The target is a Band 7 domain-containing protein from Bdelloidea.

Target sequence: MGRLNTDQIAISYNTISKKLSRDVQASGLHLNAPGFKFIIFPSVFTSMEFDDISCLNQDGVSINLDATLQFKADPKNIYEIVVQFKDFEGYKKILYATGRAAVHDTCAQ

Starting minibinder: NFKITIVGFGFKFSIKAKPKKRKKKKYYKFIPQLYKKLINMILRLSGKNKKDRRKIRKILRKPIRFAEEFIKKLIA

Predicted starting complex, target first:
């Protein structure tokens, strides 16, 4: 038995067969078979901050930046995201690391 | 100070920057380039196929160009 809050969606994982379902589950109460787990994603925007980024461009200009990314995984793509990044925390970590690198790369130009 | 938000396709970007006065002209290209790079990153990590990513990039060209023109007006 599993419960999804109104700000959540999920995809089911069978821990016995090691198979991930492609079906996205909406909020509510679910009667899950034994051995099934929900991999839960927010259905609302998540905020990610890139604060206090200092960089020096080729001209020697110093730039201080604050950037905010608000993101929400597309339900149609959650299966592919879980295959690559395991869960929402793994997805969030890779977005942060990659986003931080993107900001620094842009600043250096 | 300015804040530009691009929303759609499961993401929303907001950038606040305080460029130094003397070098203001250089920042009008920097912010659109940052948006472009962040959009490319999000799309690569989105789980979307190449066709869908290309379509979304095409749709977002106009808002990015509009943001650049807005920044030019603000700095001038």
């Amino acid at each position: 038995m599993g419960r999804l809050n109104t700000d959540q969606i999920a995809i089911s994982y069978n821990t016995i067969s090691k198979k991930l379902s492609r079906d996205v589950q909406a909020s509510g109460l679910h009667l899950n078979a034994p051995g099934f787990k929900f991999i839960i994603f927010p259905s609302v925007f998540t905020s990610m901050e890139f604060d206090d980024i200092s960089c020096l461009n080729q001209d020697g200009v110093s730039i201080n930046l604050d950037a905010t990314l608000q993101f929400k995984a597309d339900p149609k793509n959650i299966y592919e995201i879980v295959v690559q990044f395991k869960d929402f925390e793994g997805y969030k970590k890779i977005l942060y690391a990659t986003g931080r690198a993107a900001v620094h790369d842009t600043c250096a130009q | 100070n300015f804040k530009i938000t691009i929303v759609g396709f499961g993401f929303k970007f907001s950038i606040k920057a305080k460029p130094k006065k003397r070098k203001k002209k250089k920042y009008y290209k920097f912010i659109p380039q940052l948006y472009k790079k962040l959009i490319n990153m999000i799309l690569r990590l989105s789980g979307k196929n190449k066709k869908d990513r290309r379509k979304i990039r095409k749709i977002l060209r106009k808002p990015i160009r509009f943001a650049e023109e807005f920044i030019k007006k603000l700095i001038a």

All structures and binding changes described here were computed predictions, not laboratory measurements.

## Trial 1: Lys12 to Val

When Lys12 to Val was modeled, the complex was destabilized relative to the reference, the best design so far and initially the starting one. In the binder's second strand, Lys12 had lain against target Phe45 and Gln70 and made a backbone hydrogen bond with Gln70. Valine gave no reliable binding pose, perhaps because it lacked lysine's reach.

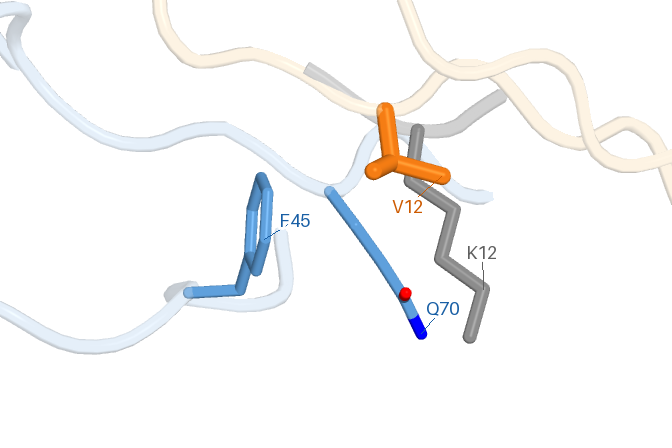
Lys12 to Val near target Phe45 and Gln70, with the old side chain gray, the new one orange and target residues blue. Throughout, dashed lines are the polar contacts of just the one model drawn; the text goes by what most predictions agree on, which may be fewer bonds.

## Trial 2: Tyr27 to Phe

The Tyr27 to Phe variant was predicted to bind about as well as the reference, which was retained. Tyr27, in the binder's first helix, had rested on target Ile63, whereas phenylalanine made no consistent contact. Neither that contact nor the hydroxyl seemed essential at this stage.

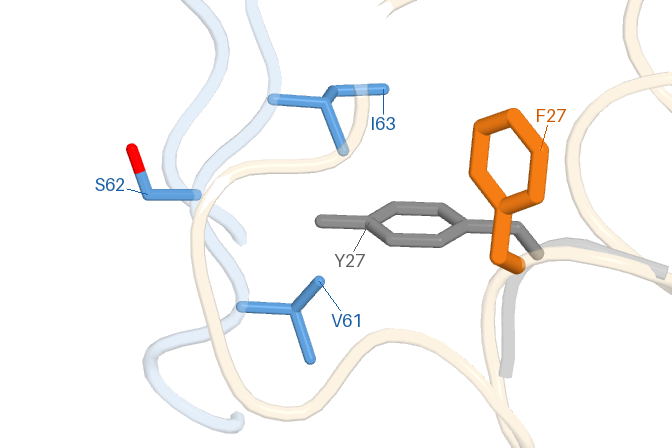
Tyr27 to Phe near target Val61, Ser62 and Ile63.

## Trial 3: Gly10 to Asn

Checked in silico, Gly10 to Asn looked like a downgrade. This binder loop glycine had shared a backbone hydrogen bond with target Lys72, and the variant could not be placed with confidence. The loop may have needed glycine's small size or backbone freedom.

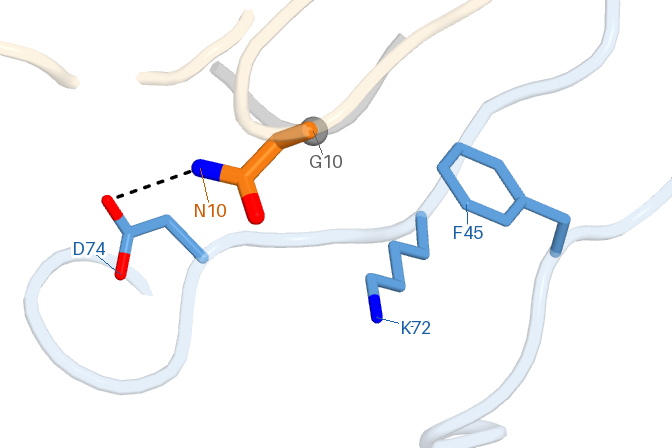
Gly10 to Asn near target Phe45, Lys72 and Asp74.

## Trial 4: Lys12 to Pro

In the predictions, Lys12 to Pro appeared to compromise binding, and no dependable pose emerged. Proline lacks an amide hydrogen and suits strands poorly, so it probably disturbed the backbone pairing with target Gln70. Like valine, it also gave up lysine's length and charge.

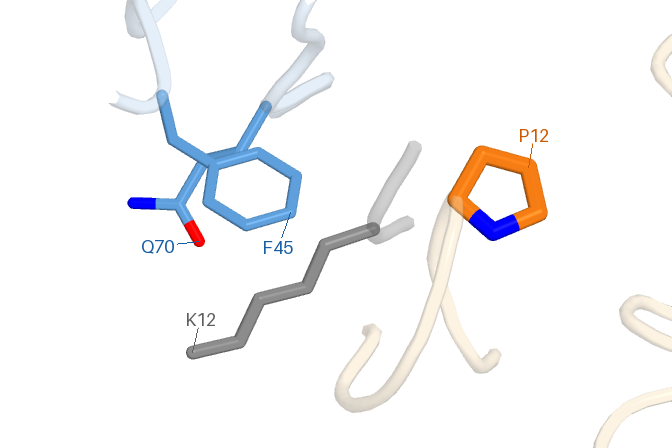
Lys12 to Pro, laid onto the reference pose, near target Phe45 and Gln70.

## Trial 5: Leu38 to Tyr

Predicted binding after Leu38 to Tyr was weaker. Leu38, in the binder's first helix, had only grazed target Gly99 and Ala102, and tyrosine left the pose uncertain. Light contact evidently need not mean spare room: the ring may have crowded the target helix.

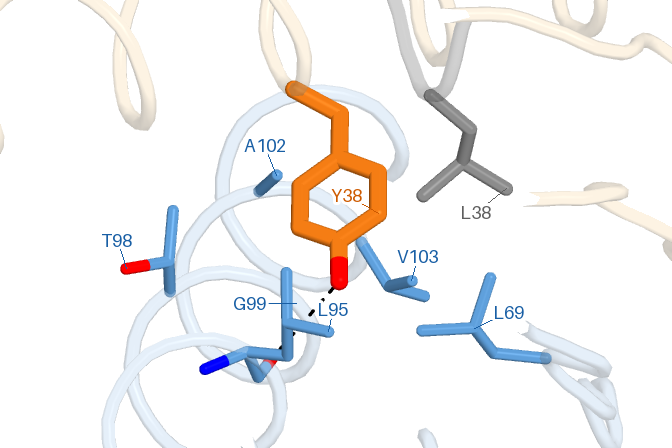
Leu38 to Tyr near target Leu95, Thr98, Gly99, Ala102 and Val103.

## Trial 6: Leu34 to Ser

Modeling Leu34 to Ser gave a less stable complex. From the binder's first helix, Leu34 had nestled against target Val103 and Thr106. Small, polar serine yielded no convincing pose, presumably because it could not replace that nonpolar packing.

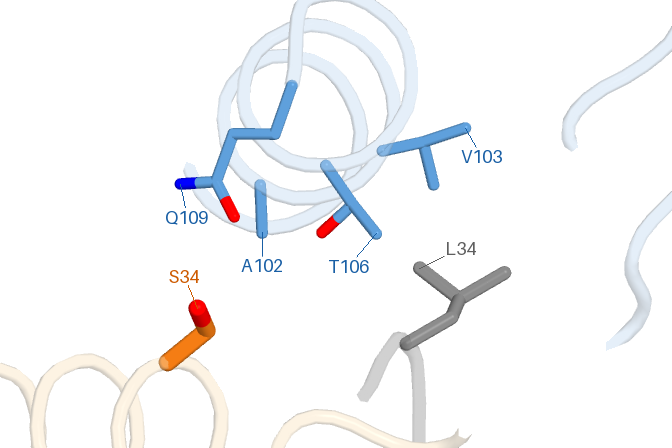
Leu34 to Ser, laid onto the reference pose, near target Ala102, Val103, Thr106 and Gln109.

## Trial 7: Leu34 to Ile

The Leu34 to Ile variant was a worse predicted binder than the reference, again without a trustworthy pose. Isoleucine matches leucine in size and greasiness but branches nearer the backbone. The fit against target Val103 and Thr106 therefore seemed to depend on shape as well as hydrophobicity.

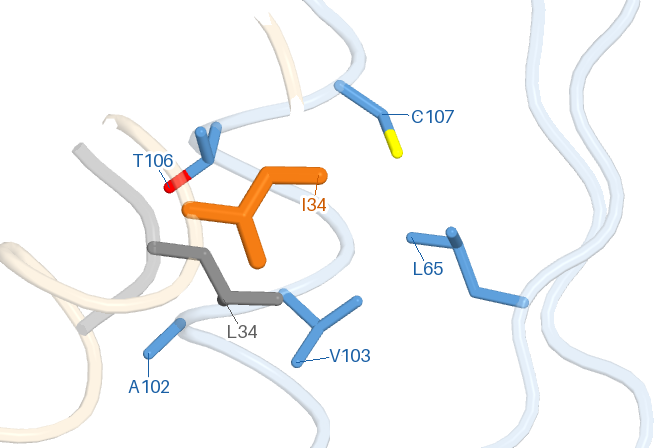
Leu34 to Ile near target Leu65, Val103 and Thr106.

## Trial 8: Lys48 to Arg

Tested computationally, Lys48 to Arg looked like a wash and was not adopted. In a binder loop, Lys48 had formed a salt bridge with target Asp74 and a hydrogen bond with Asn77. Arginine kept only the salt bridge, suggesting that the charge pairing mattered more.

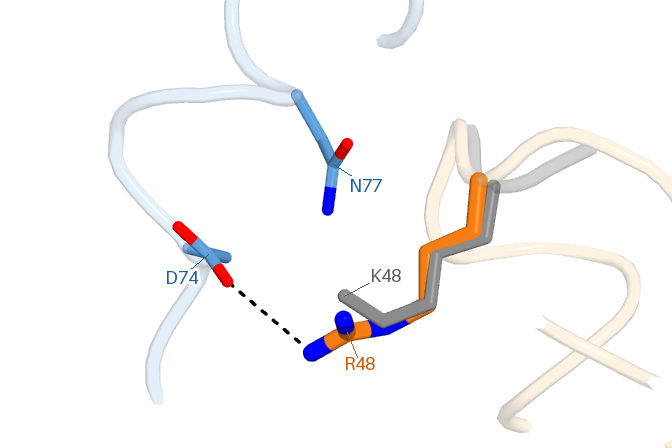
Lys48 to Arg near target Asp74 and Asn77.

## Trial 9: Phe13 to Ser

According to the model, Phe13 to Ser appeared to impair binding. Phe13, in the binder's second strand, had covered target Leu69. With serine the model found no settled arrangement, plausibly because that leucine had lost its hydrophobic partner.

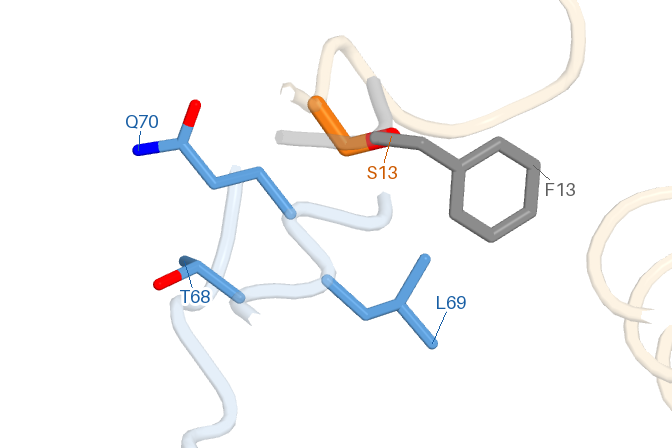
Phe13 to Ser, laid onto the reference pose, near target Thr68, Leu69 and Gln70.

## Trial 10: Phe30 to Tyr

Binding after Phe30 to Tyr was computed to be weaker. Phe30, in the binder's first helix, had sat against target Leu65, Thr106 and Cys107, and the variant had no well-defined pose. The added hydroxyl may have been too bulky or too polar for this largely nonpolar site.

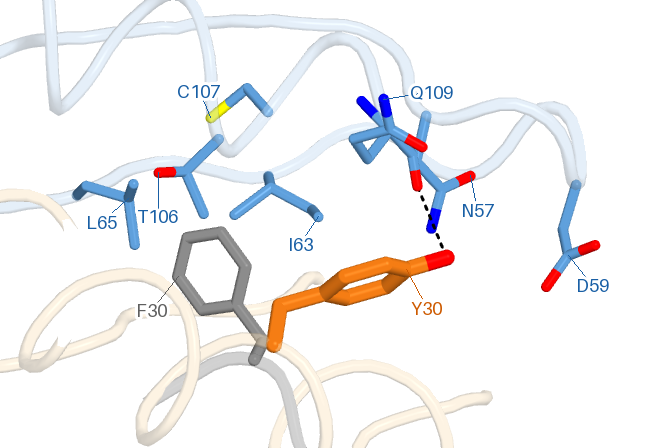
Phe30 to Tyr near target Ile63, Leu65, Thr106 and Cys107.

## Trial 11: Ile42 to Phe

When Ile42 to Phe was modeled, the complex was stabilized, and the variant became the reference. Isoleucine, in the binder's first helix, had touched target Leu69, while phenylalanine reached target Phe71. Packing between the two aromatic side chains probably helped. Elsewhere, binder Lys26 gained contact with target Val61, and binder Leu45 lost its backbone hydrogen bond to target Tyr91.

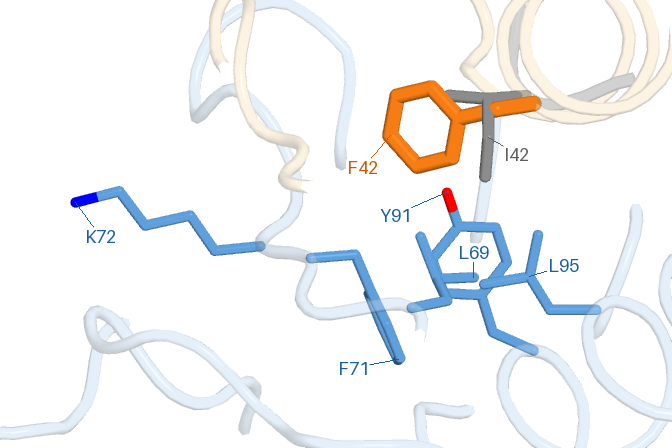
Ile42 to Phe near target Leu69, Phe71, Tyr91 and Leu95.

## Trial 12: Leu34 to Met

The Leu34 to Met variant was predicted to bind worse than the reference, although methionine still met target Val103 and Thr106. Binder Lys26 lost its packing against target Asp59 and Val61, while binder Tyr27, Leu45 and Gly47 gained contacts. These mixed changes did not explain the result, but all three replacements were consistent with a preference for leucine's shape.

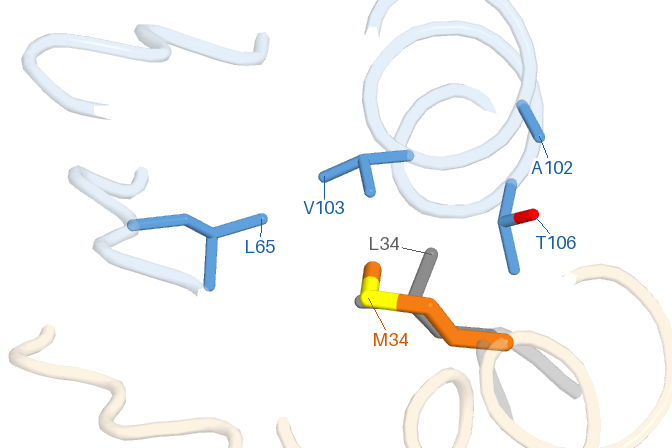
Leu34 to Met near target Leu65, Ala102, Val103 and Thr106.

## Trial 13: Lys12 to Glu

Checked in silico, Lys12 to Glu looked like a step down. Glutamate preserved both the packing and the backbone bond with target Gln70, so local contacts offered no explanation. Farther away, binder Lys18 lost its backbone bond with target Asn64, and binder Leu45 left target Phe85 but regained its bond to Tyr91. Since valine, proline and glutamate all fared worse, lysine's positive charge may have mattered.

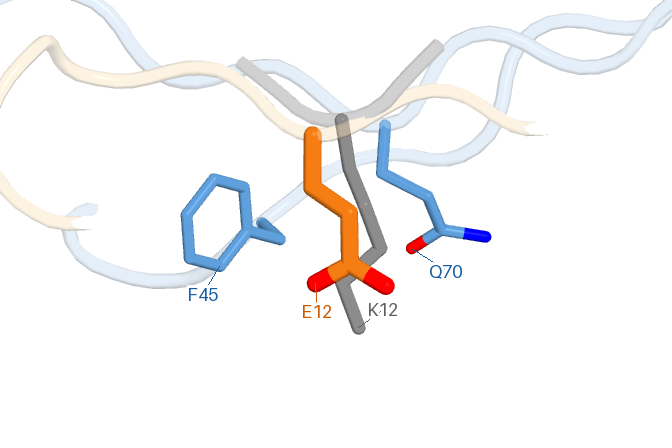
Lys12 to Glu near target Phe45 and Gln70.

## Trial 14: Lys48 to Ser

In the predictions, Lys48 to Ser appeared to compromise binding severely, leaving no credible pose. Serine is short and uncharged, a poor substitute for lysine's links to target Asp74 and Asn77. Given that arginine had been tolerated, a long, positive side chain seemed to be the requirement.

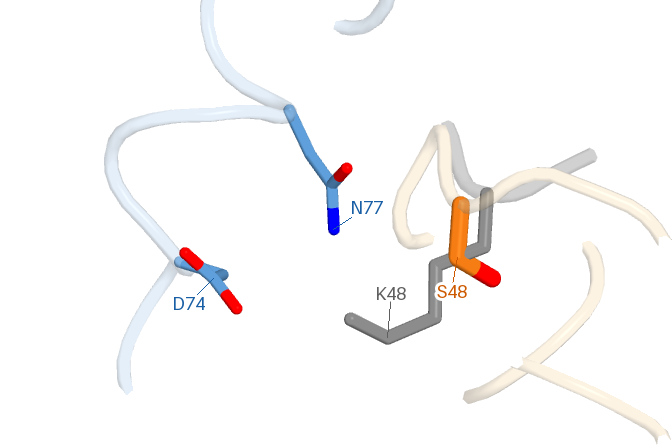
Lys48 to Ser near target Asp74 and Asn77.

## Trial 15: Phe13 to Ile

Predicted binding after Phe13 to Ile was stronger, and the edit joined Phe42 in the reference. Isoleucine kept the contact with target Leu69, while binder Lys37 and Leu45 lost contact with target Ala102 and Ile94, respectively. The contacts alone did not account for the gain. Unlike serine, isoleucine is hydrophobic, and its branching near the backbone may have favored the strand.

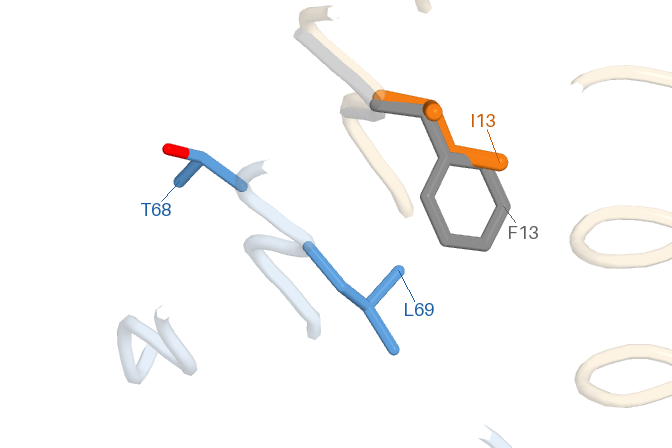
Phe13 to Ile near target Thr68 and Leu69.

## Trial 16: Lys18 to Arg

Modeling Lys18 to Arg left the complex about as stable as before, so the reference stood. This binder loop residue exchanged a backbone hydrogen bond with target Asn64 for a salt bridge with target Asp66. The gain and loss may have canceled.

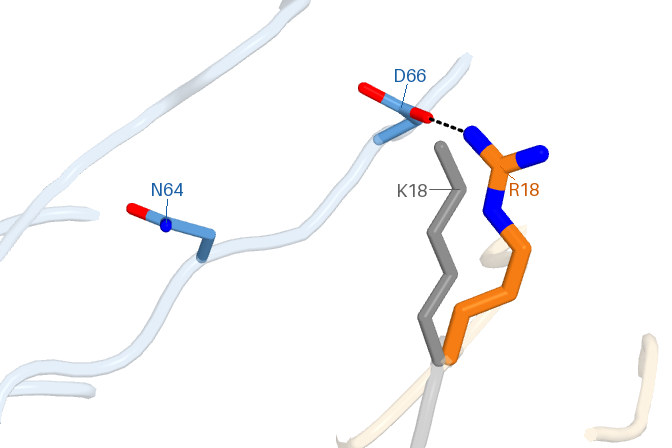
Lys18 to Arg near target Asn64 and Asp66.

## Trial 17: Ser14 to Ile

The Ser14 to Ile variant was a better predicted binder than the reference and replaced it. In the binder's second strand, isoleucine retained serine's backbone bond with target Thr68 and added packing against that residue. Binder Ile15 gained contact with target Leu65, and binder Tyr27 touched target Asn64 and hydrogen-bonded to its backbone, although binder Lys18 lost its own bond there. A strand-favoring, nonpolar side chain probably firmed up the pairing.

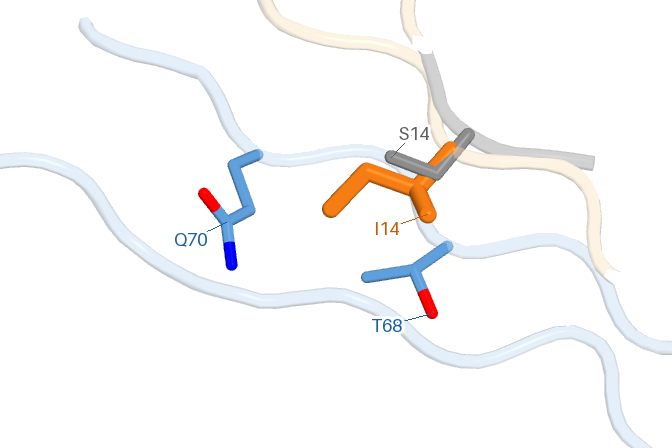
Ser14 to Ile near target Thr68 and Gln70.

## The resulting design

The best design carried Ile42 to Phe, Phe13 to Ile and Ser14 to Ile. It had a confidently modeled interface and was predicted to bind far better than the starting design.

Final sequence: NFKITIVGFGFKIIIKAKPKKRKKKKYYKFIPQLYKKLINMFLRLSGKNKKDRRKIRKILRKPIRFAEEFIKKLIA

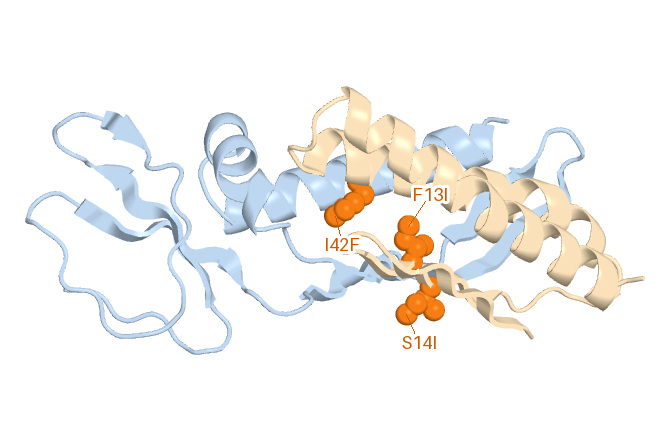
The whole final complex, with the target pale blue, the binder pale orange and the side chains that differ from the start as orange spheres.

## What the target wants

The predictions favored a binder strand and adjoining loop whose backbone at positions 10, 12, 14 and 16 paired with target Lys72, Gln70, Thr68 and Asp66. Along this edge they preferred glycine at 10, lysine at 12, and hydrophobic, strand-forming isoleucine at 13 and 14.

On the binder helix, they favored closely fitted nonpolar side chains: Phe30 against target Leu65, Thr106 and Cys107, Leu34 against target Val103 and Thr106, leucine at 38, and Phe42 against target Phe71. Binder Met41 and Leu45 extended this surface near target Thr98, and binder Lys26 paired with target Asp59, though these three were never varied. Position 48 called for lysine or arginine opposite target Asp74.

The predictions tolerated conservative swaps at binder positions 18 and 27. They argued against tyrosine at 30 or 38, asparagine at 10, serine at 13, 34 or 48, and even similar-sized substitutes for Leu34. They also disfavored valine, proline or glutamate in place of Lys12.